The target was a DUF4296 domain-containing protein from a Lentimicrobiaceae bacterium. The site on it was mostly helical and mixed greasy side chains with charged ones. The binder was a nanobody of 116 residues, numbered here straight along its chain rather than by an antibody scheme.

Target sequence: MEIKRLKILALTVLLFLMSCDNNSKEKTTVPSVVLTEKQMVDIITDVQIIEQAINYRRGKNIKITNLKTKGFDAVFDHYGITDSIFLENLDYYNSNPVLMKSIMDSVNVYFKSMKNTEEMK

Starting nanobody: EVKLVESGGGLVQPGGSLRLSCAASGSTFSKLLMGWYRQTPGKQRDLVADILPGGTTNYGDSVKGRFTISRDNTKNTVYLQMNSLKPEDTAVYYCYGARSDDDDYWGQGTQVTVSS

This is the structural model for those sequences.
């Protein structure tokens, strides 16, 4: 299975868990490397920027192959982690929905600021 | 409106170096995925490098290890340091800024020519 497909599925599962009433959690283990809430906000923000860039560029005369195959790994490399460490931390933070909501609210502040038409003009 | 202005293109010998600059106007620069694409006639624009607001960089396979992208949010400027240039690097280089919910911003392009 492609690593980028797993990473996309992990983001989809995260969004699904936040908007679905299925609250079943796997047994939560402490990640081998515990990421801070700030790091989680930064990483999730960067991953979503890449996802939106891929989606926006489909069907335009712009080659997106590199972004699709390497973009997520570049994010994880920048933060000195692996996809496994990130997924462990997603599971860890998902076990506390209040904390995960706080992280996602902070992520959404970034994208909300991008929609201000005064800034975009 | 965000406007992007490239500079630093030109003619250089194989093995030489160039530094491209892309100056952005507008208050959202620090929040944009910024980068460079290049295009030769008859081909799609191909990724050279991009840099996320948090500093993550991504490179096209043919330029990794030779090119370095950086950004200076205080000057609203993205740089592309191009080392060990090859004839295959000859192209029009476009600066771009990715929006989260609308069209990307693109510069008009700057020609880079690598020839003896």
């Amino acid at each position: 299975m492609e690593i980028k497909r797993l990473k996309i599925l992990a983001l989809t599962v995260l969004l699904f868990l936040m908007s679905c009433d299925n609250n079943s959690k796997e047994k939560t283990t402490v990640p081998s490397v515990v990421l801070t809430e700030k790091q989680m906000v930064d990483i999730i923000t960067d991953v979503q920027i890449i996802e939106q860039a891929i989606n926006y560029r489909r069907g335009k005369n712009i080659k997106i192959t590199n972004l699709k195959t390497k973009g997520f790994d570049a994010v994880f490399d920048h933060y000195g982690i692996t996809d496994s460490i990130f997924l462990e931390n997603l599971d860890y933070y998902n076990s506390n929905p209040v904390l995960m909501k706080s992280i996602m609210d902070s992520v959404n502040v970034y994208f909300k600021s991008m929609k201000n038409t005064e800034e975009m003009k | 409106e965000v406007k992007l202005v490239e500079s630093g293109g030109g003619l250089v010998q194989p093995g030489g170096s160039l530094r491209l600059s892309c100056a952005a106007s507008g208050s959202t620069f620090s929040k944009l995925l910024m980068g460079w694409y290049r295009q030769t006639p008859g081909k799609q624009r191909d990724l050279v490098a991009d840099i996320l607001p948090g500093g993550t960089t991504n490179y096209g396979d043919s330029v990794k290890g030779r090119f370095t992208i950086s950004r200076d949010n205080t000057k609203n400027t993205v740089y592309l340091q191009m080392n060990s240039l090859k004839p295959e690097d000859t192209a029009v280089y476009y600066c771009y800024g990715a929006r989260s919910d609308d069209d990307d911003y693109w510069g008009q392009g700057t020609q880079v020519t690598v020839s003896s």

Every structure and every effect on binding came from computation, not experiment.

In the starting model, the nanobody's CDR1 lay against target I49, Y110 and M114. CDR2 covered target D46, I50 and the stretch from A74 to H78, while CDR3 reached R57, K60, F111 and K115. The framework joined in along the target loop around I62 and K63. Each mutant carried one change to the nanobody and was compared with the template, meaning the best design up to that point.

The first mutant, D50I in CDR2, had weaker predicted binding. The aspartate had only grazed target L67, and with isoleucine the nanobody could not be placed reliably. A greasy side chain beside a leucine might seem a natural match, but so faint a contact did not explain the result.

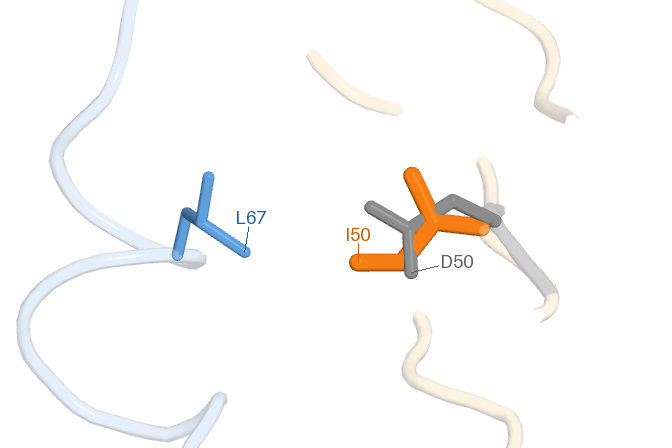
D50I laid onto the template's pose near target L67, with the old side chain gray, the new one orange and target residues blue. Only one of the repeated predictions is pictured each time, with dashes for its possible hydrogen bonds; the text follows the consensus of the predictions, so the two can differ.

D104Y, in CDR3, left predicted binding about unchanged. The aspartate had formed a salt bridge with target R57, whereas the tyrosine lay against target A53 and Y56 and hydrogen-bonded to the A53 backbone. Other contacts went, including the bridge from nanobody D103 to target K60. Gains and losses seem to have cancelled, and the template stayed.

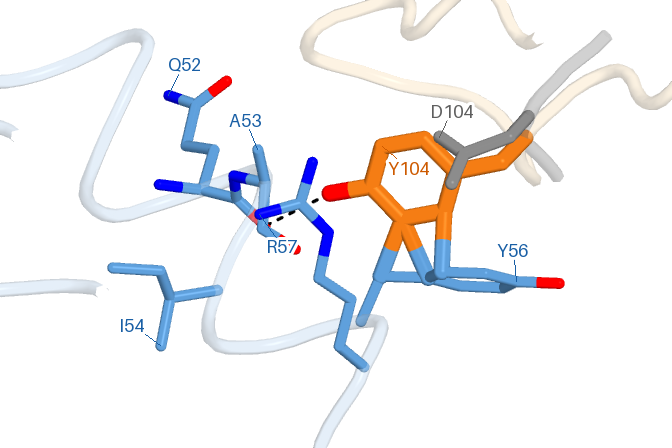
D104Y with target A53, Y56 and R57.

With Y96M, at the base of CDR3, predicted affinity rose sharply. Tyrosine and methionine both rested against target R57, so the contacts alone did not account for the gain. Perhaps the slimmer, flexible methionine fitted better along the arginine's hydrocarbon stem. This mutant became the template.

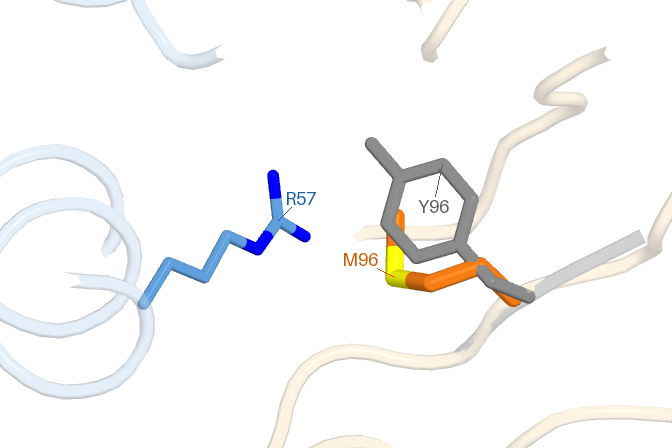
Y96M beside target R57.

D102S, in CDR3, was predicted to destabilize the complex greatly. The aspartate had just brushed target Y56, and the serine hydrogen-bonded to it through its own backbone. Nanobody R99 and S100 also gained contacts. None of that explained the loss, though the aspartate may have helped to shape the loop.

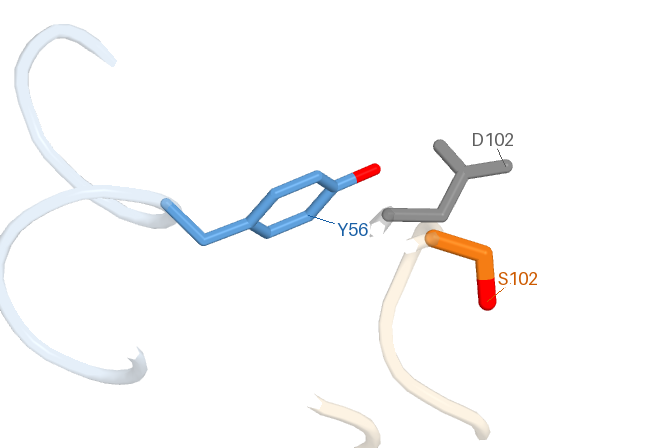
D102S beside target Y56.

Next door, D101Q reduced predicted binding. The aspartate had sat at the fringe of target Y56 and K115, and the glutamine was just as loosely engaged with Q52 and Y56. Nanobody R99 reached target M114, but Y37 lost its hydrogen bond to target R57, which may have been the cost.

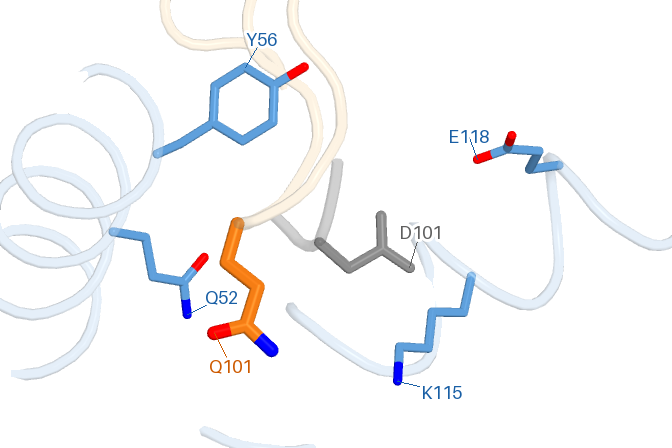
D101Q among target Q52, Y56, K115 and E118.

Predicted binding was much weaker with G54E, in CDR2. The glycine backbone had hydrogen-bonded to target H78, and the mutant had no dependable docking arrangement. On the template's pose, the glutamate would lie near target D42 and D46, so charge repulsion or simple crowding was a plausible cause.

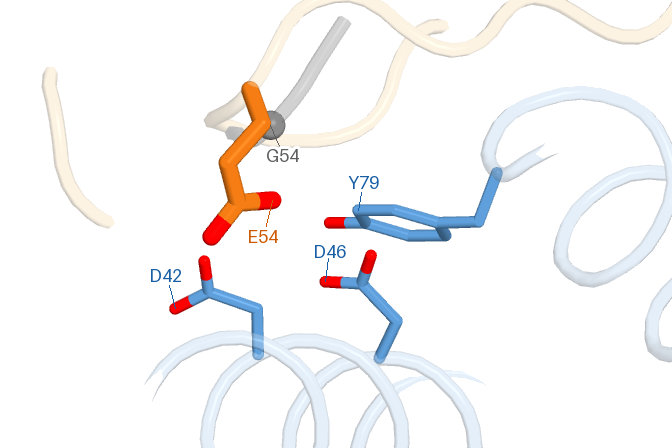
G54E laid onto the template's pose near target D42, D46 and Y79.

N58D, also in CDR2, made predicted affinity fall steeply. The asparagine had hydrogen-bonded to target N66 and leaned on A74, while the mutant's position on the target was uncertain. Aspartate has nearly the same shape but is charged and cannot donate a hydrogen bond from its side chain, which suggests that the neutral amide mattered.

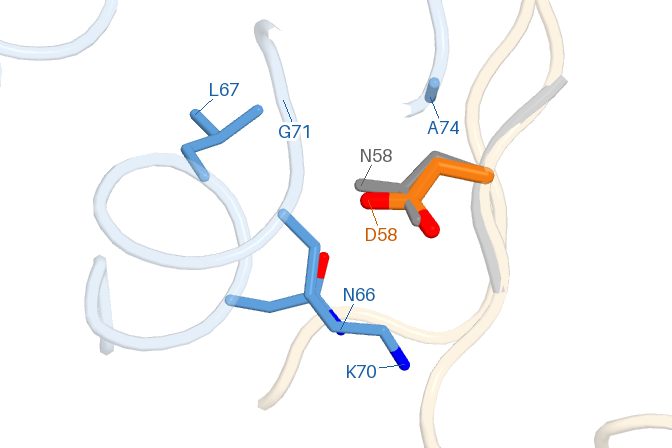
N58D laid onto the template's pose near target N66, K70 and A74.

Y105Q made no real difference to predicted binding. This CDR3 tyrosine had only skimmed target E118, and the glutamine found no lasting partner. The position apparently contributed little to the interface, and the template kept its tyrosine.

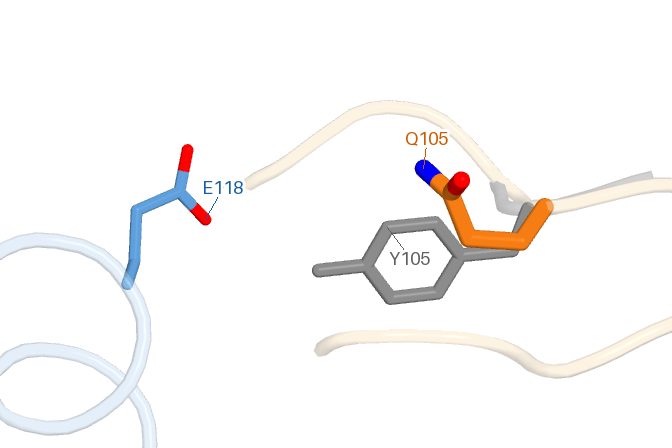
Y105Q near target E118.

G54D strongly reduced predicted binding. As with glutamate, no trustworthy pose remained to show whether the backbone hydrogen bond to target H78 survived. Both acids would approach target D46, but both also replaced a glycine, so these mutants could not separate the effect of charge from that of lost space or backbone freedom.

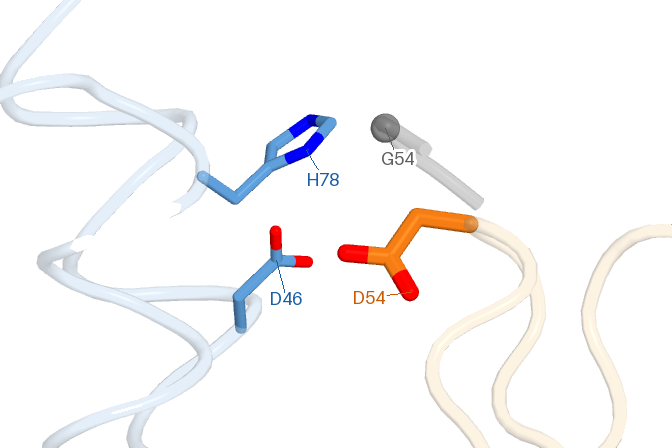
G54D laid out near target D46 and H78.

L52I was predicted to destabilize the complex severely. The CDR2 leucine had nestled against target D46, I49 and I50, and with its isomer the model could not settle on a binding mode. Isoleucine is about as greasy but branches closer to the backbone, so this patch probably depended on the exact shape of the side chain.

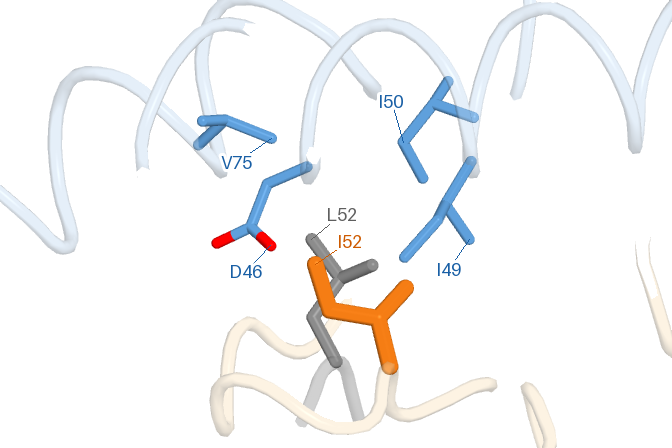
L52I with target D46, I49, I50 and V75.

With A98W, in CDR3, predicted binding was weaker. The alanine had scarcely reached target R57, while the tryptophan spread over Q52, A53 and Y56. However, nanobody N58 lost its hydrogen bond to target N66, and D103 its salt bridge to target K60. The large ring may have won local contact by shifting the rest of the interface.

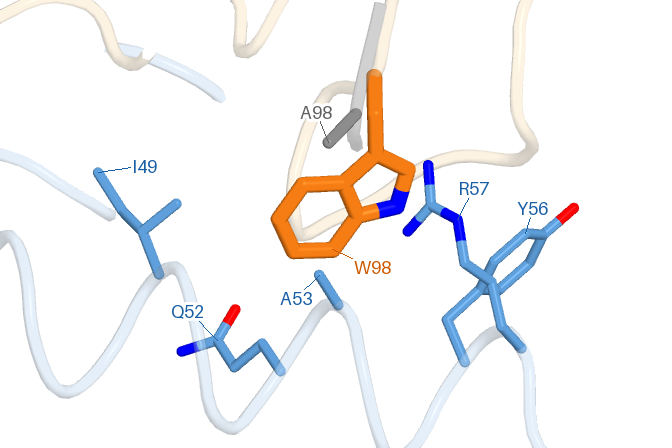
A98W against target Q52, A53, Y56 and R57.

Predicted affinity dropped a long way with T56K. This CDR2 threonine had fitted against target A74, V75 and H78, and the lysine mutant could not be docked with any certainty. A long, charged side chain was probably a poor match for that close, largely nonpolar spot, despite acidic target residues nearby.

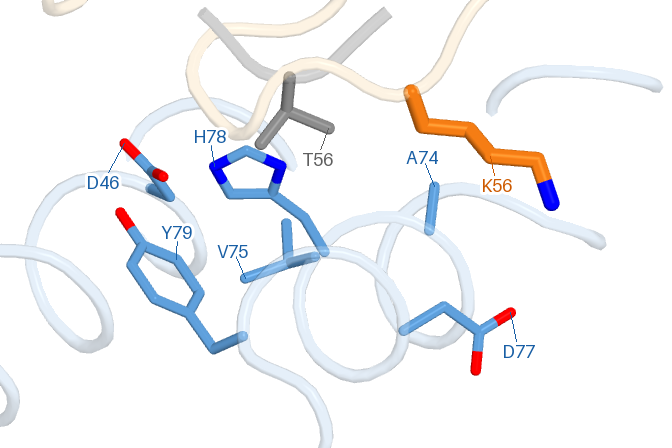
T56K near target A74, V75, D77 and H78.

T28I, in CDR1, improved predicted binding. The threonine had touched target T117, and the isoleucine kept that contact while extending to M114. Nanobody R99 also came to rest on target E118. Exchanging a hydroxyl for more hydrocarbon plausibly suited the neighboring methionine. The change joined Y96M in the template.

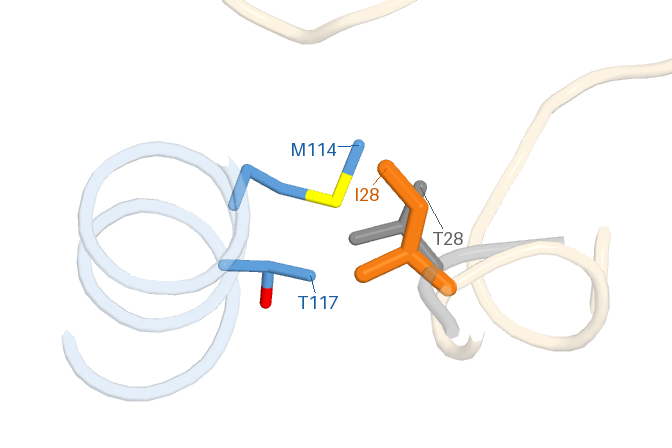
T28I beside target M114 and T117.

For S100T, in CDR3, predicted affinity fell. The serine had lain against target F111, and the threonine touched both F111 and Q52. The added contact offered no explanation, although the extra methyl group may have been awkward for the loop to accommodate.

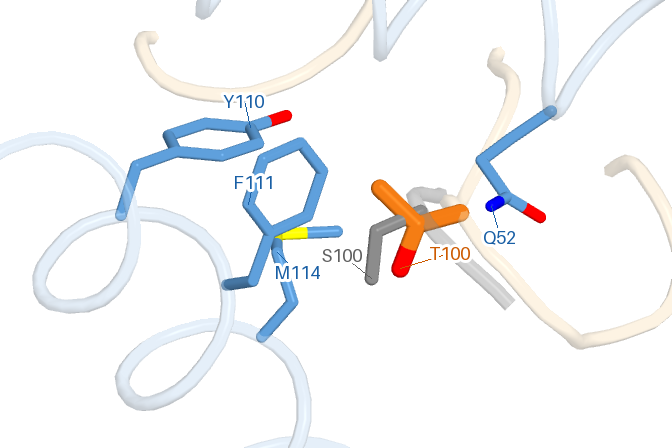
S100T with target Q52 and F111.

D104E gave much weaker predicted binding. Although glutamate kept the negative charge, it lost the salt bridge to target R57 and found no stable replacement. The framework contacts shifted too, and nanobody D46 lost its bridge to target K63. One extra methylene apparently put the carboxylate in the wrong place.

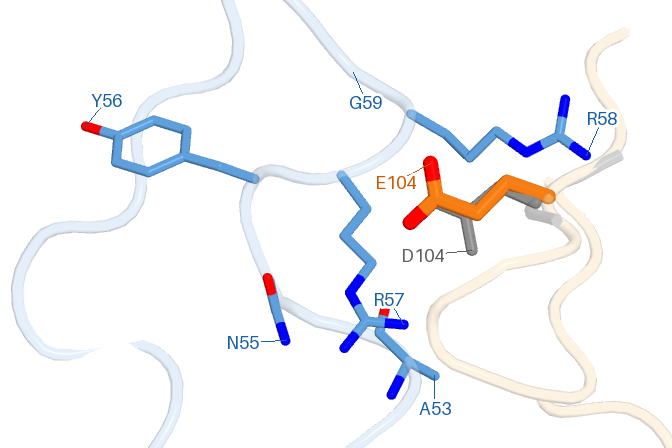
D104E near target Y56, R57 and R58.

Predicted binding was essentially unchanged by S27K. Serine and lysine alike made only glancing contact with target T117, and the new positive charge formed no salt bridge with nearby target E118. This CDR1 position seemed peripheral, and the change was not kept.

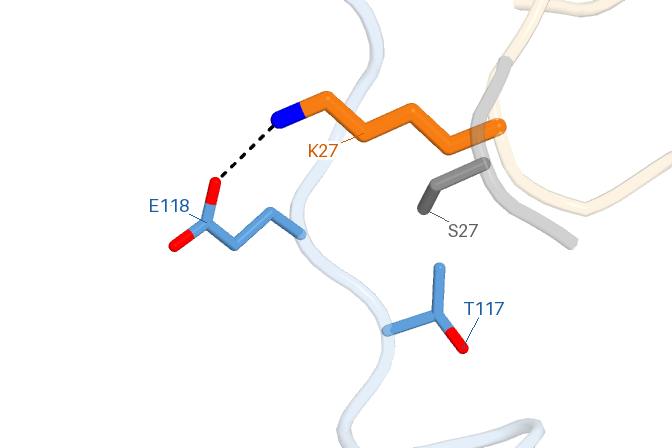
S27K near target T117 and E118.

D101V was predicted to stabilize the complex. Where the aspartate had hovered near target Y56 and K115, the valine pressed against M114 and K115, and its backbone hydrogen-bonded to Y56. Nanobody S100 gained a hydrogen bond to the backbone of target I49, while K31 lost one to target S113. Since glutamine had done worse here, the benefit probably came from a compact, nonpolar side chain and not merely from removing the charge. The template now carried T28I+Y96M+D101V.

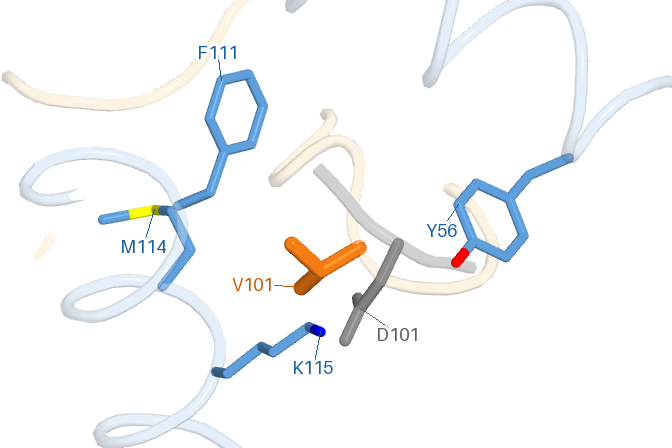
D101V among target Y56, F111, M114 and K115.

D102H greatly reduced predicted binding. In this template the aspartate lay close to the like charge of target E118, and the histidine instead leaned on K115. But nanobody S100 moved to target F111, giving up Q52 and its hydrogen bond and packing with I49. Serine had also fared badly at position 102, so the aspartate may have supported the loop in a way that outweighed any repulsion.

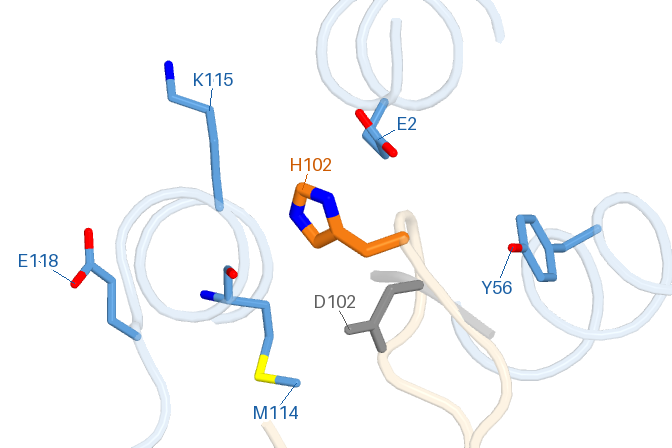
D102H near target K115 and E118.

With D104V, predicted affinity fell sharply. The aspartate had both rested on target R57 and paired with its charge, whereas the valine only touched Y56. Nanobody K31 regained contacts, but S100 lost its hold on target A53 and the I49 backbone. Of the replacements at position 104, only tyrosine, on an earlier template, had broken even, perhaps because it alone offered broad packing and a hydrogen bond in exchange for the bridge.

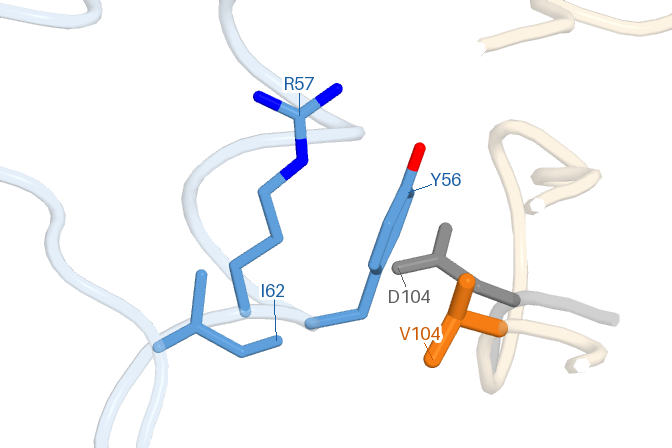
D104V with target Y56, R57 and I62.

The best design overall was T28I+Y96M+D101V. Its predicted binding was far stronger than that of the starting nanobody, and its interface was modelled with confidence.

Final nanobody: EVKLVESGGGLVQPGGSLRLSCAASGSIFSKLLMGWYRQTPGKQRDLVADILPGGTTNYGDSVKGRFTISRDNTKNTVYLQMNSLKPEDTAVYYCMGARSVDDDYWGQGTQVTVSS

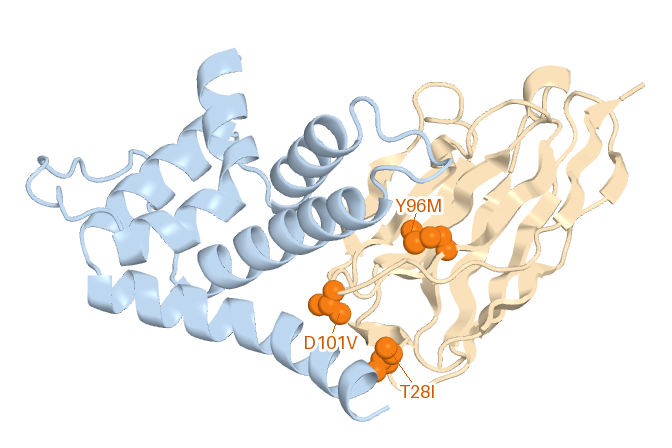
The final complex, with the target pale blue, the nanobody pale orange and the side chains of T28I+Y96M+D101V as orange spheres.

So what did this target want? The predictions favored keeping CDR2 as it was, with leucine at 52 against target D46, I49 and I50, glycine at 54, a compact threonine at 56 against target A74, V75 and H78, and a neutral amide at 58. In CDR3 they favored a small serine at 100 and the aspartates at 102 and 104, the latter paired with target R57. Salt bridges from nanobody D103 to target K60 and from D61 to target K70 completed the modelled interface, along with framework backbone bonds to target N61 and K63, though those nanobody positions were never varied.

The predicted gains came from modestly sized nonpolar side chains: methionine at 96, near target R57, and isoleucine at 28 and valine at 101, around the target helix bearing M114, K115 and T117. Nanobody positions 27 and 105 tolerated the changes tried. The predictions argued against acids at 54 or 58, lysine at 56, isoleucine at 50, glutamine at 101 and a bulky ring at 98. They also warned against trusting conservative swaps, since L52I, S100T and D104E all weakened predicted binding. At those positions, shape and reach appeared to matter as much as chemical type.